# Side-chain replacements in a nanobody against a Pedobacter DinB-like protein

The target is a DinB-like domain-containing protein from Pedobacter, and the sequence used here may represent just one of its domains.

Target sequence: MIDFANELRKAYNTDAWHGNNVSTVIASVKVAQAFARPISDAHSIAELVLHLSSWTEEVISRLSGNLPKEPRNGGWPVPFNETEEYWKAIVTEFSQVNEDLLILVKQFSEYQWRAKLFTGPIPTALLSHFELLNGLIQHHAYHAGQIALLSKFKNHE

The binder is a nanobody (VHH) of 121 residues.

Starting nanobody: QVQLQESGGGLVQPGGSLRLSCAASGRVSSRNDMSWFRQAPGKEREFVAVASTSYIGTFYADSVQGRFTVSRDDAKNTVYLQMNSLKPEDTAVYYCAIQVYERGGRGKFYWGQGTQVTVSA

Structure prediction before any mutation:
Amino acid sequence: MIDFANELRKAYNTDAWHGNNVSTVIASVKVAQAFARPISDAHSIAELVLHLSSWTEEVISRLSGNLPKEPRNGGWPVPFNETEEYWKAIVTEFSQVNEDLLILVKQFSEYQWRAKLFTGPIPTALLSHFELLNGLIQHHAYHAGQIALLSKFKNHE
Amino acid sequence: QVQLQESGGGLVQPGGSLRLSCAASGRVSSRNDMSWFRQAPGKEREFVAVASTSYIGTFYADSVQGRFTVSRDDAKNTVYLQMNSLKPEDTAVYYCAIQVYERGGRGKFYWGQGTQVTVSA
């Protein structure tokens, strides 16, 4: 069976197959870049990282046996301010929530990984624990690409 | 639909204390971050503090760090701001805010009517 905890760690902060893991991409971001919105119809980098943390929290809740709910602040939290201290707090939150997820799932047996979850209205959306986690792994990589691209815009402070 | 009701403002002397309250009703839960902002005469509204159940927890503007404490009572959907060691520059209208999501968009702040805090020298 695939080691899904290790696959999450690859996407999160180790050797992702596609290149830079999401943590490495976030670490390259300057504070001024984090809050800028250089593409008017797109989210800022800070909004993307908050979004990742919010969905990771919800995945923890579902894998812990809770019914699906909207993520904290609807999944797209808006920054309260644009300070370096707050950016550091956002990055720290992202790391803390991912480490908690890893702690939760590294003890899962093959039976637990294959077990189905209540993921939506009965009976249309049953996922295994591993399918839900794999979805989050894909979500991390998806937004890491967006963050990497946005980080190429220069800010003129 | 969300409604916010602030209370606890008033007139105090420098060095004094006040405790603000804000009760939220409507489509809200402990998963919605609640925060305090303030607006001094002739200035733009500025962030003061947030109470969250996330890993960030509480977070404060530099100007109030160590003097103000934000807390929540989730059973009552109420956020508090304990303001100690008040200074004349803390004089402002204090607003409670809650962030609510609209599907497909950024989160949106809903605001209370505000409560006046005056610190007179």

The site combines helices and loops. Its helical part includes target Glu47 and the stretch from Glu85 to Asp100, while its loop part includes Arg37, His43 and much of the segment from Glu70 to Asn81. Numbering runs sequentially along each chain rather than following an antibody scheme.

Every structure here, and every gain, loss or tie, is computed rather than measured. Each variant makes one replacement in the current lead, the best design so far, and is compared with it. The starting nanobody is the first lead.

## Arg106Ile

Replacing CDR3 Arg106 with isoleucine gives a much poorer predicted binder. The arginine forms a salt bridge with target Glu47 and lies against Val78 and Arg37, despite sharing the latter's charge. Isoleucine offers nonpolar surface but cannot pair with a glutamate. The variant has no reliably modelled binding mode, so the lost salt bridge is a likely cause rather than an observed one.

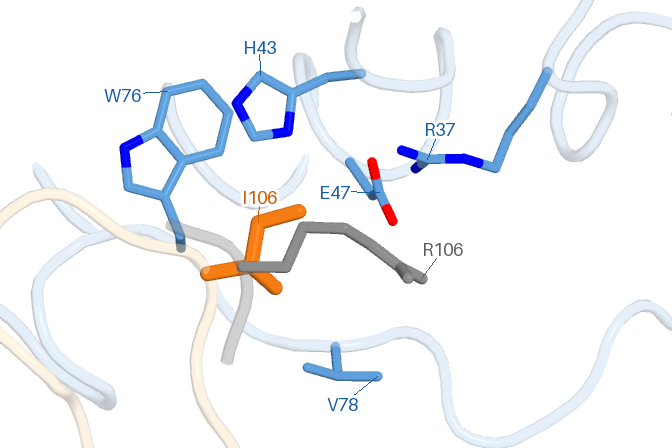
Arg106Ile near target Arg37, Glu47 and Val78, with the old side chain in gray, the new one in orange and target residues in blue. Each close-up shows one of several predicted models, with close polar atoms joined by dashes; the text goes by what most predictions agree on, which may be fewer bonds.

## Arg106Trp

With tryptophan at the same position, predicted affinity falls steeply. A large ring could in principle stack against target Arg37 or cover Val78, but it brings no charge for Glu47, and the complex becomes uncertain. Bulk seems no substitute for the ion pair.

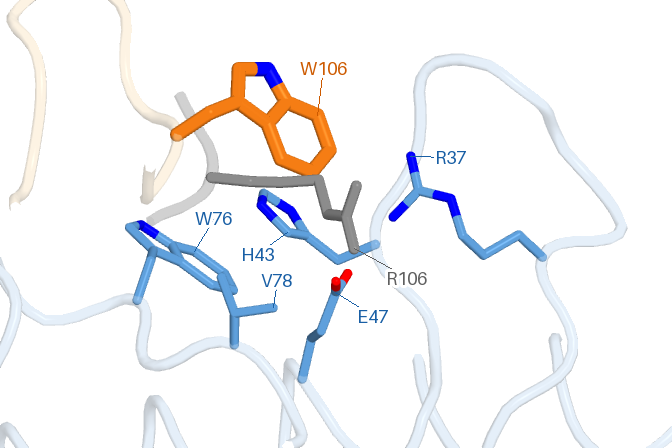
Arg106Trp with target Arg37, His43, Glu47, Trp76 and Val78.

## Tyr55Asp

Tyr55Asp, in CDR2, is predicted to weaken binding greatly. The tyrosine lies along a target helix, against Glu93, Gln96, Val97 and Asp100, and hydrogen-bonds to Asp100. Aspartate gives up both ring and hydroxyl and brings negative charge to an acidic surface. Any of these could explain why no dependable pose emerges.

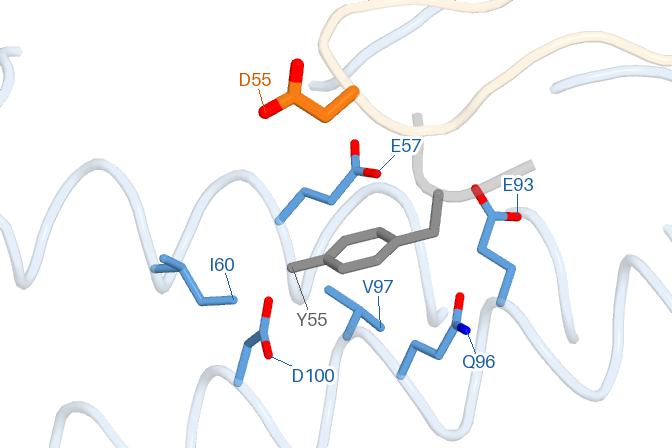
Tyr55Asp, laid onto the earlier design's pose, with target Glu93, Gln96, Val97 and Asp100.

## Arg106His

Predicted affinity is far lower with histidine at binder position 106, and the nanobody's placement is unresolved. Histidine is polar, but it is shorter than arginine and mostly uncharged at neutral pH, so it probably cannot maintain the salt bridge to target Glu47.

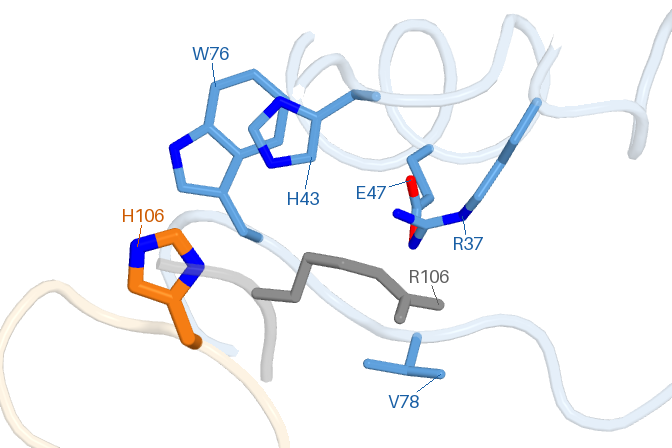
Arg106His alongside target Arg37, His43 and Glu47.

## Ile56Lys

Lysine in place of CDR2 Ile56 is expected to hurt badly. The isoleucine rests on target Ala89 and Glu93. Although a positive charge might seem suited to that glutamate, the model finds no convincing arrangement for the variant. The spot may need a compact, nonpolar side chain that fits against the helix.

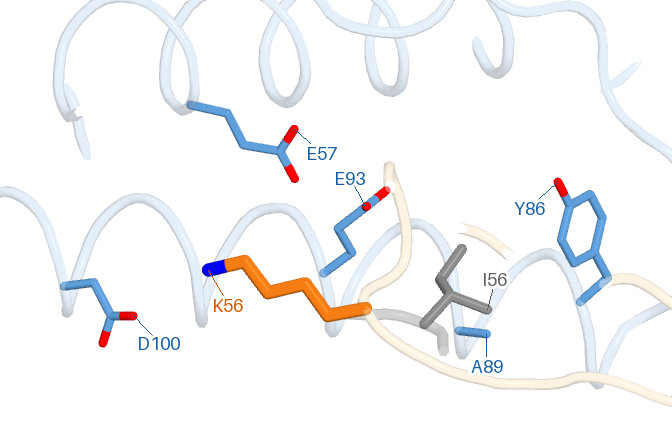
Ile56Lys, superposed on the earlier design's pose, with target Tyr86, Ala89 and Glu93.

## Val50Gly

The CDR2 replacement Val50Gly makes a far poorer predicted binder, with no trustworthy pose. Val50 touches target Phe80, as do nanobody Asp33, Ser35, Phe47 and Phe109. Removing its side chain probably leaves a gap beside that ring, and glycine may also loosen the nanobody's own strand.

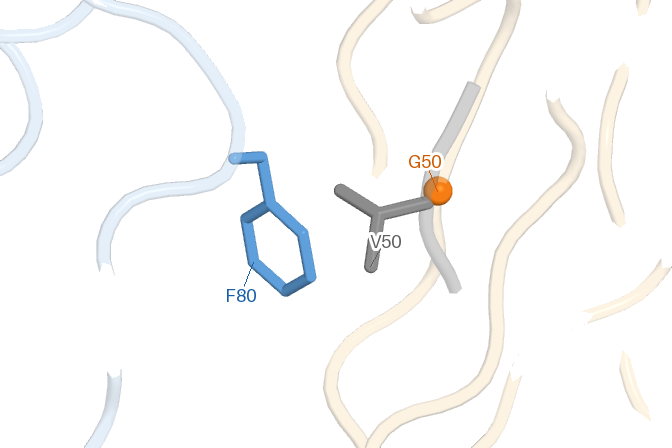
Val50Gly, placed on the earlier design's pose, with target Phe80.

## Tyr55Phe

Predicted affinity drops sharply when binder Tyr55 becomes phenylalanine. The ring remains and only the hydroxyl goes, yet the binding mode is no longer well defined. Neither this variant nor Tyr55Asp keeps the phenolic group, which suggests that its hydrogen bond to target Asp100 matters.

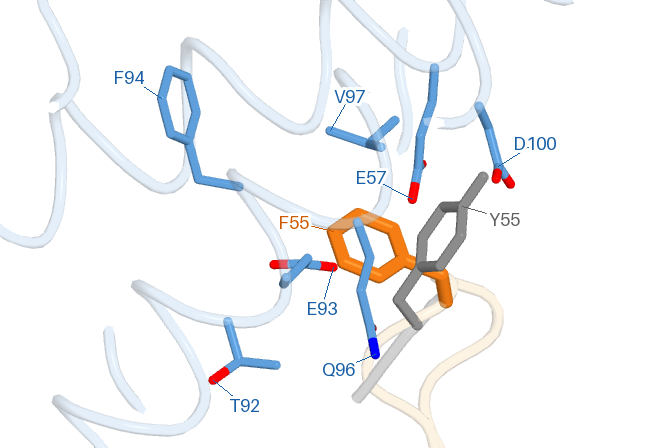
Tyr55Phe, overlaid on the earlier design's pose, with target Glu93, Gln96, Val97 and Asp100.

## Ser54Glu

Ser54Glu, in CDR2, is predicted to weaken binding severely. The serine touches target Arg72 and hydrogen-bonds to Glu93. Glutamate could conceivably pair with the arginine, but it also swaps a small hydrogen-bond donor for a larger group that repels Glu93. That conflict may be why the complex cannot be modelled with confidence.

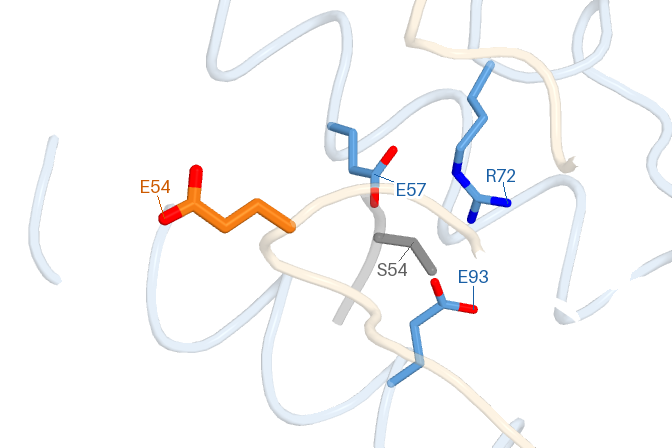
Ser54Glu, set on the earlier design's pose, with target Glu57, Arg72 and Glu93.

## Arg106Ala

Alanine at binder position 106 leaves predicted affinity much lower and the pose in doubt. So small a side chain is unlikely to clash, which points to the loss of arginine's own contacts, especially with target Glu47, as the shared problem at this position.

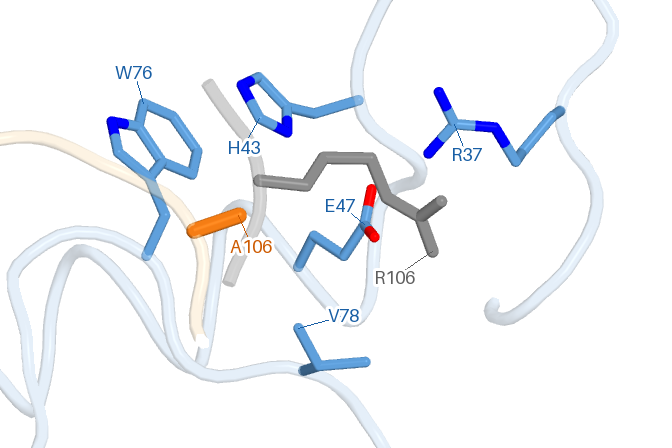
Arg106Ala with target Arg37, Glu47 and Val78.

## Ser52Val

Changing CDR2 Ser52 to valine is expected to hurt greatly. The serine only grazes target Arg72 and the variant has no settled pose, so the contacts do not explain the loss. A branched, nonpolar side chain may disturb the shape of CDR2.

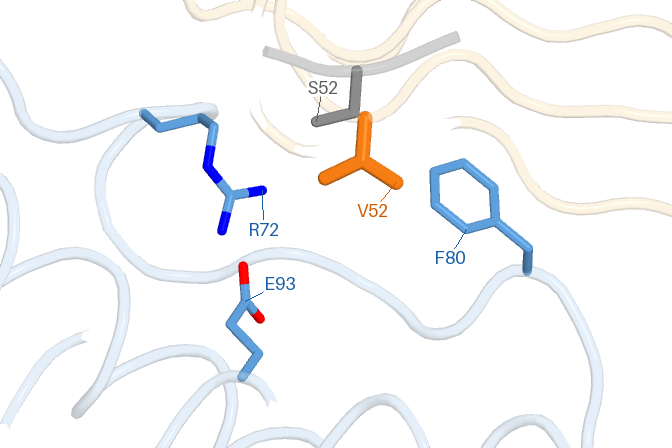
Ser52Val, laid over the earlier design's pose, with target Arg72, Phe80 and Glu93.

## Thr53Lys

With lysine replacing CDR2 Thr53, predicted affinity rises. The threonine has no consistent contact with the target, and the lysine merely brushes Arg72, so direct contacts offer little explanation. Added positive charge might suit the acidic helix beside CDR2. This variant becomes the current lead.

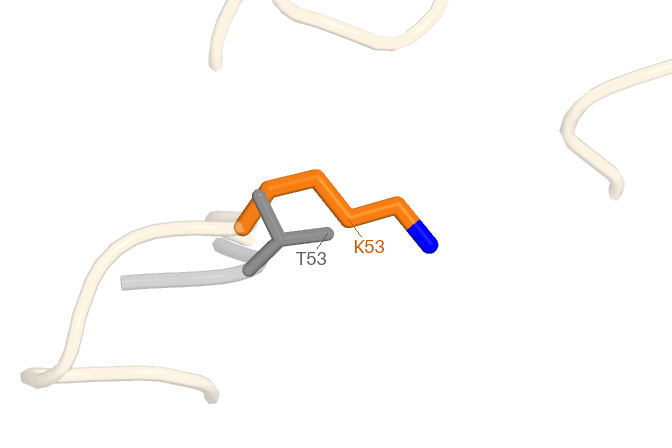
Thr53Lys, with no target residue close enough to be drawn.

## Arg106Gly

Arg106Gly is a much poorer predicted binder than the new lead. In that lead, Arg106 contacts target His43 and still pairs with Glu47. Glycine can do neither, and the variant's placement is unreliable. Together with the other replacements here, this argues for a long, positively charged side chain.

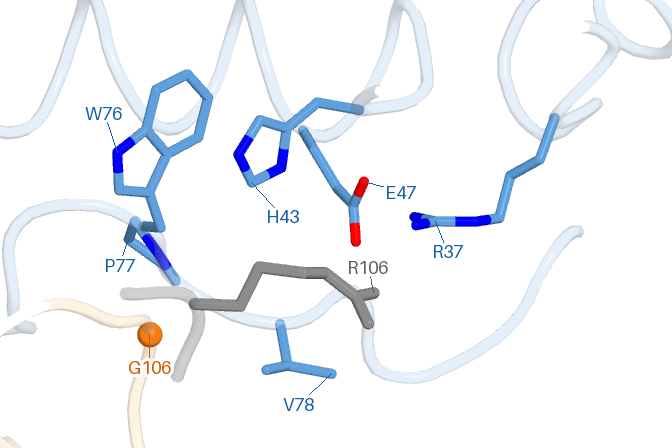
Arg106Gly near target Arg37, His43, Glu47 and Val78.

## Asp33Pro

Proline in place of CDR1 Asp33 is predicted to strengthen binding greatly. The aspartate has a salt bridge to target Arg72 and hydrogen bonds to Asn73, which proline trades for nonpolar contact with Phe80.

The surroundings shift too. Nanobody Ser35 regains contact with target Phe80, and backbone hydrogen bonds appear from binder Lys53 to target Arg72 and from binder Tyr55 to target Glu93. Meanwhile, binder Gln99 no longer rests against target Asn73. A rigid, nonpolar ring probably suits the neighborhood of Phe80 better than a carboxylate does, so a salt bridge can be worth giving up. The current lead now carries Asp33Pro/Thr53Lys.

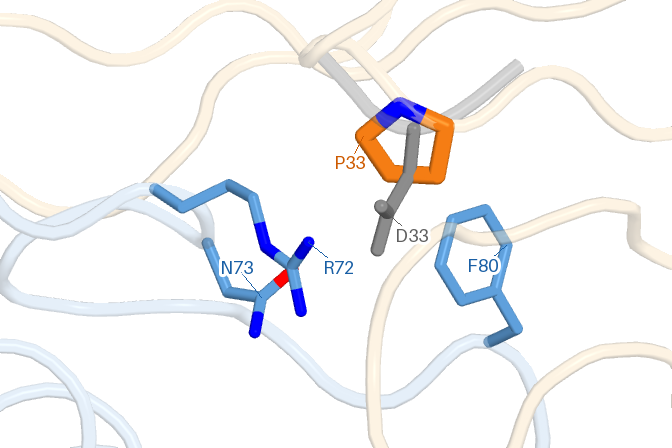
Asp33Pro with target Arg72, Asn73 and Phe80.

## Tyr101Phe

Predicted affinity is essentially unchanged by Tyr101Phe in CDR3. Both rings lie against target Asn73, Gly74 and Pro77, and only the tyrosine's hydrogen bond to the Asn73 backbone disappears. Unlike at binder position 55, the hydroxyl seems dispensable. The current lead keeps Tyr101.

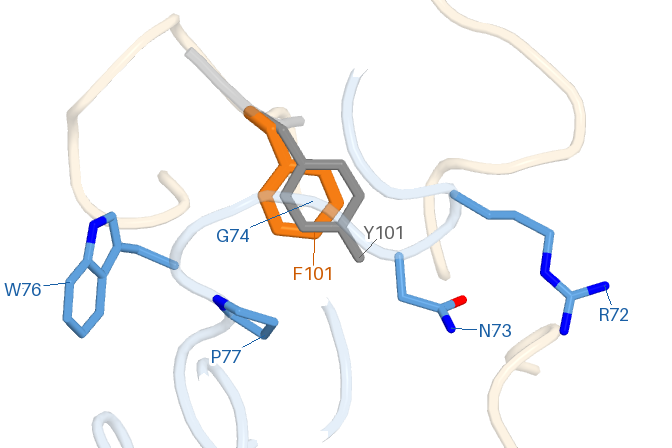
Tyr101Phe beside target Asn73, Gly74 and Pro77.

## Phe59Trp

Enlarging CDR2 Phe59 to tryptophan makes predicted affinity fall a long way. Both side chains contact target Glu85, Tyr86 and Ala89, so the list of partners does not account for the result. The larger ring may fit less comfortably against the helix. Phe59 stays.

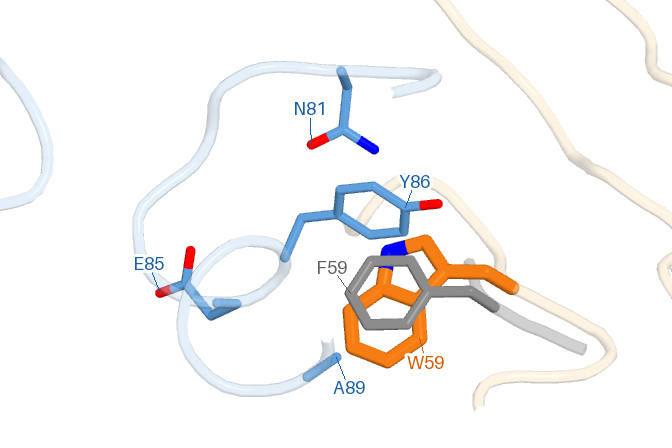
Phe59Trp with target Glu85, Tyr86 and Ala89.

## Gly105Glu

Gly105Glu, in CDR3, gives a better predicted binder. Glycine and glutamate each make only glancing contact with target Trp76, so no new interaction explains the gain. Replacing a flexible glycine may steady the loop that presents binder Arg106 and Gly107, the latter sharing a backbone hydrogen bond with target Trp76. Glu105 joins the current lead.

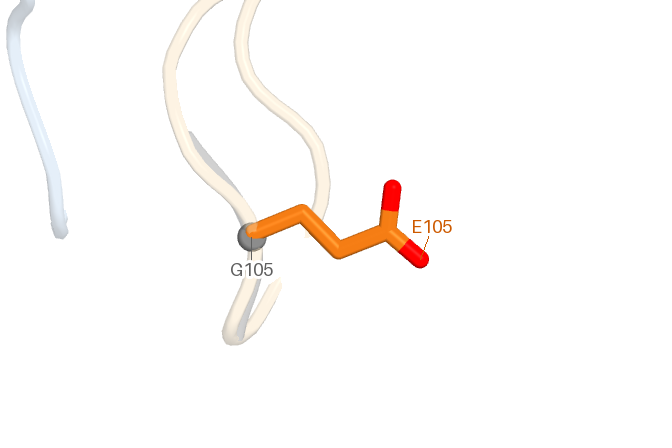
Gly105Glu, with no target residue near enough to appear.

## Arg31Asp

Reversing the charge of CDR1 Arg31 with aspartate is expected to help. The arginine lies against target Arg72 and hydrogen-bonds to its backbone, placing positive side chains together. Aspartate keeps contact and forms a salt bridge instead.

Binder Lys53 loses its backbone hydrogen bond to target Arg72 and now sits close to that like charge, but the new ion pair appears to outweigh this. It also gives Arg72 an acidic partner in CDR1 again, after Asp33Pro removed one. Asp31 is carried forward.

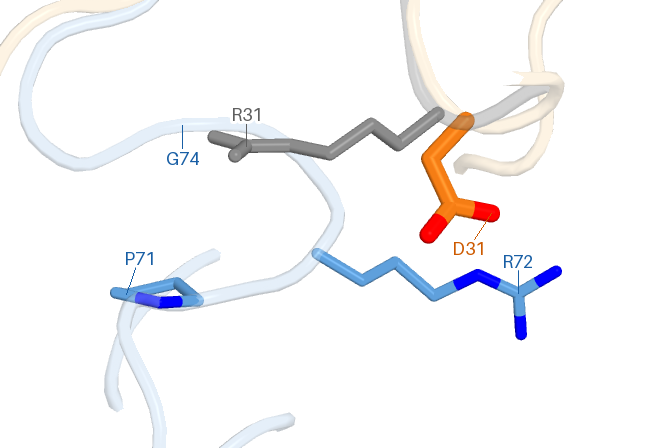
Arg31Asp with target Pro71, Arg72 and Gly74.

## Glu105Tyr

Tyrosine in place of binder Glu105 leaves predicted affinity about level. Like glutamate, it only skims target Trp76. Since such different side chains fare alike, the earlier gain probably owes more to replacing glycine than to adding negative charge. The current lead retains Glu105.

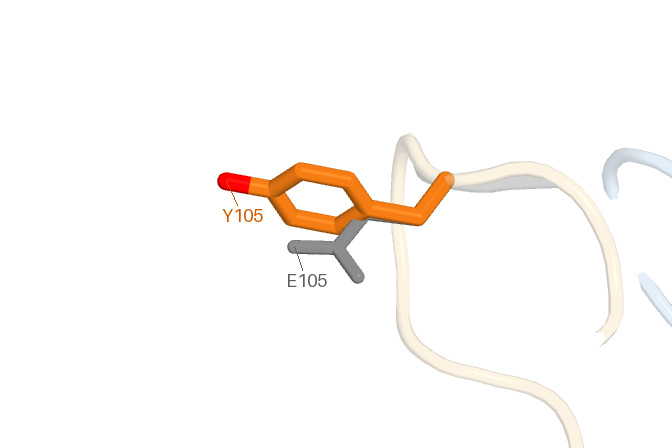
Glu105Tyr, with no target residue within drawing range.

## The resulting design

The best design overall is Arg31Asp/Asp33Pro/Thr53Lys/Gly105Glu. Its predicted affinity is far higher than the starting nanobody's, and its interface is modelled with confidence.

Final nanobody: QVQLQESGGGLVQPGGSLRLSCAASGRVSSDNPMSWFRQAPGKEREFVAVASKSYIGTFYADSVQGRFTVSRDDAKNTVYLQMNSLKPEDTAVYYCAIQVYERGERGKFYWGQGTQVTVSA

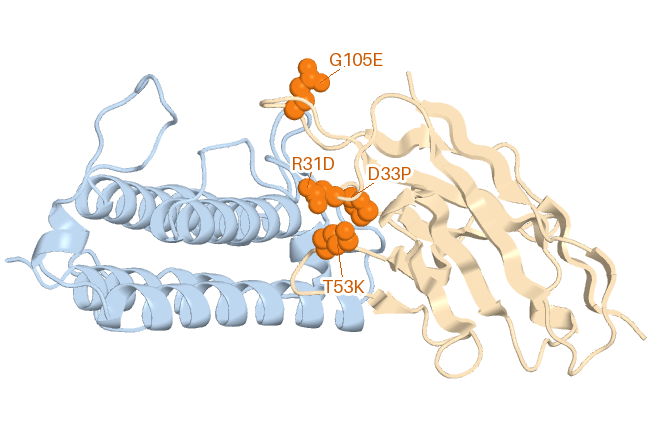
The whole final complex, with the target in pale blue, the nanobody in pale orange and the side chains that differ from the start as orange spheres.

## What this target wants from a binder

The predictions favor a largely nonpolar cradle for target Phe80, formed here by nanobody Pro33, Ser35, Phe37, Phe47, Val50 and Phe109. Proline is strongly preferred to aspartate at position 33, and shrinking Val50 to glycine is best avoided.

Along the target helix from Glu85 to Asp100, they favor keeping CDR2's contact residues: a small donor at 54 for target Glu93, a tyrosine at 55 whose hydroxyl reaches target Asp100, a nonpolar isoleucine at 56 and a phenylalanine at 59. Acids at 54 or 55, lysine at 56, tryptophan at 59 and valine at nearby 52 all fare badly.

For the charged residues, the models favor arginine at binder position 106 opposite target Glu47, where every alternative tried is far poorer, and aspartate at 31 opposite target Arg72. Binder Arg103 also pairs with target Glu70, though its contribution is untested.

There is more freedom at the edges. Binder position 101 accepts tyrosine or phenylalanine, lysine is favored over threonine at 53, and position 105 is predicted to do better with glutamate than glycine, with tyrosine serving about as well as glutamate.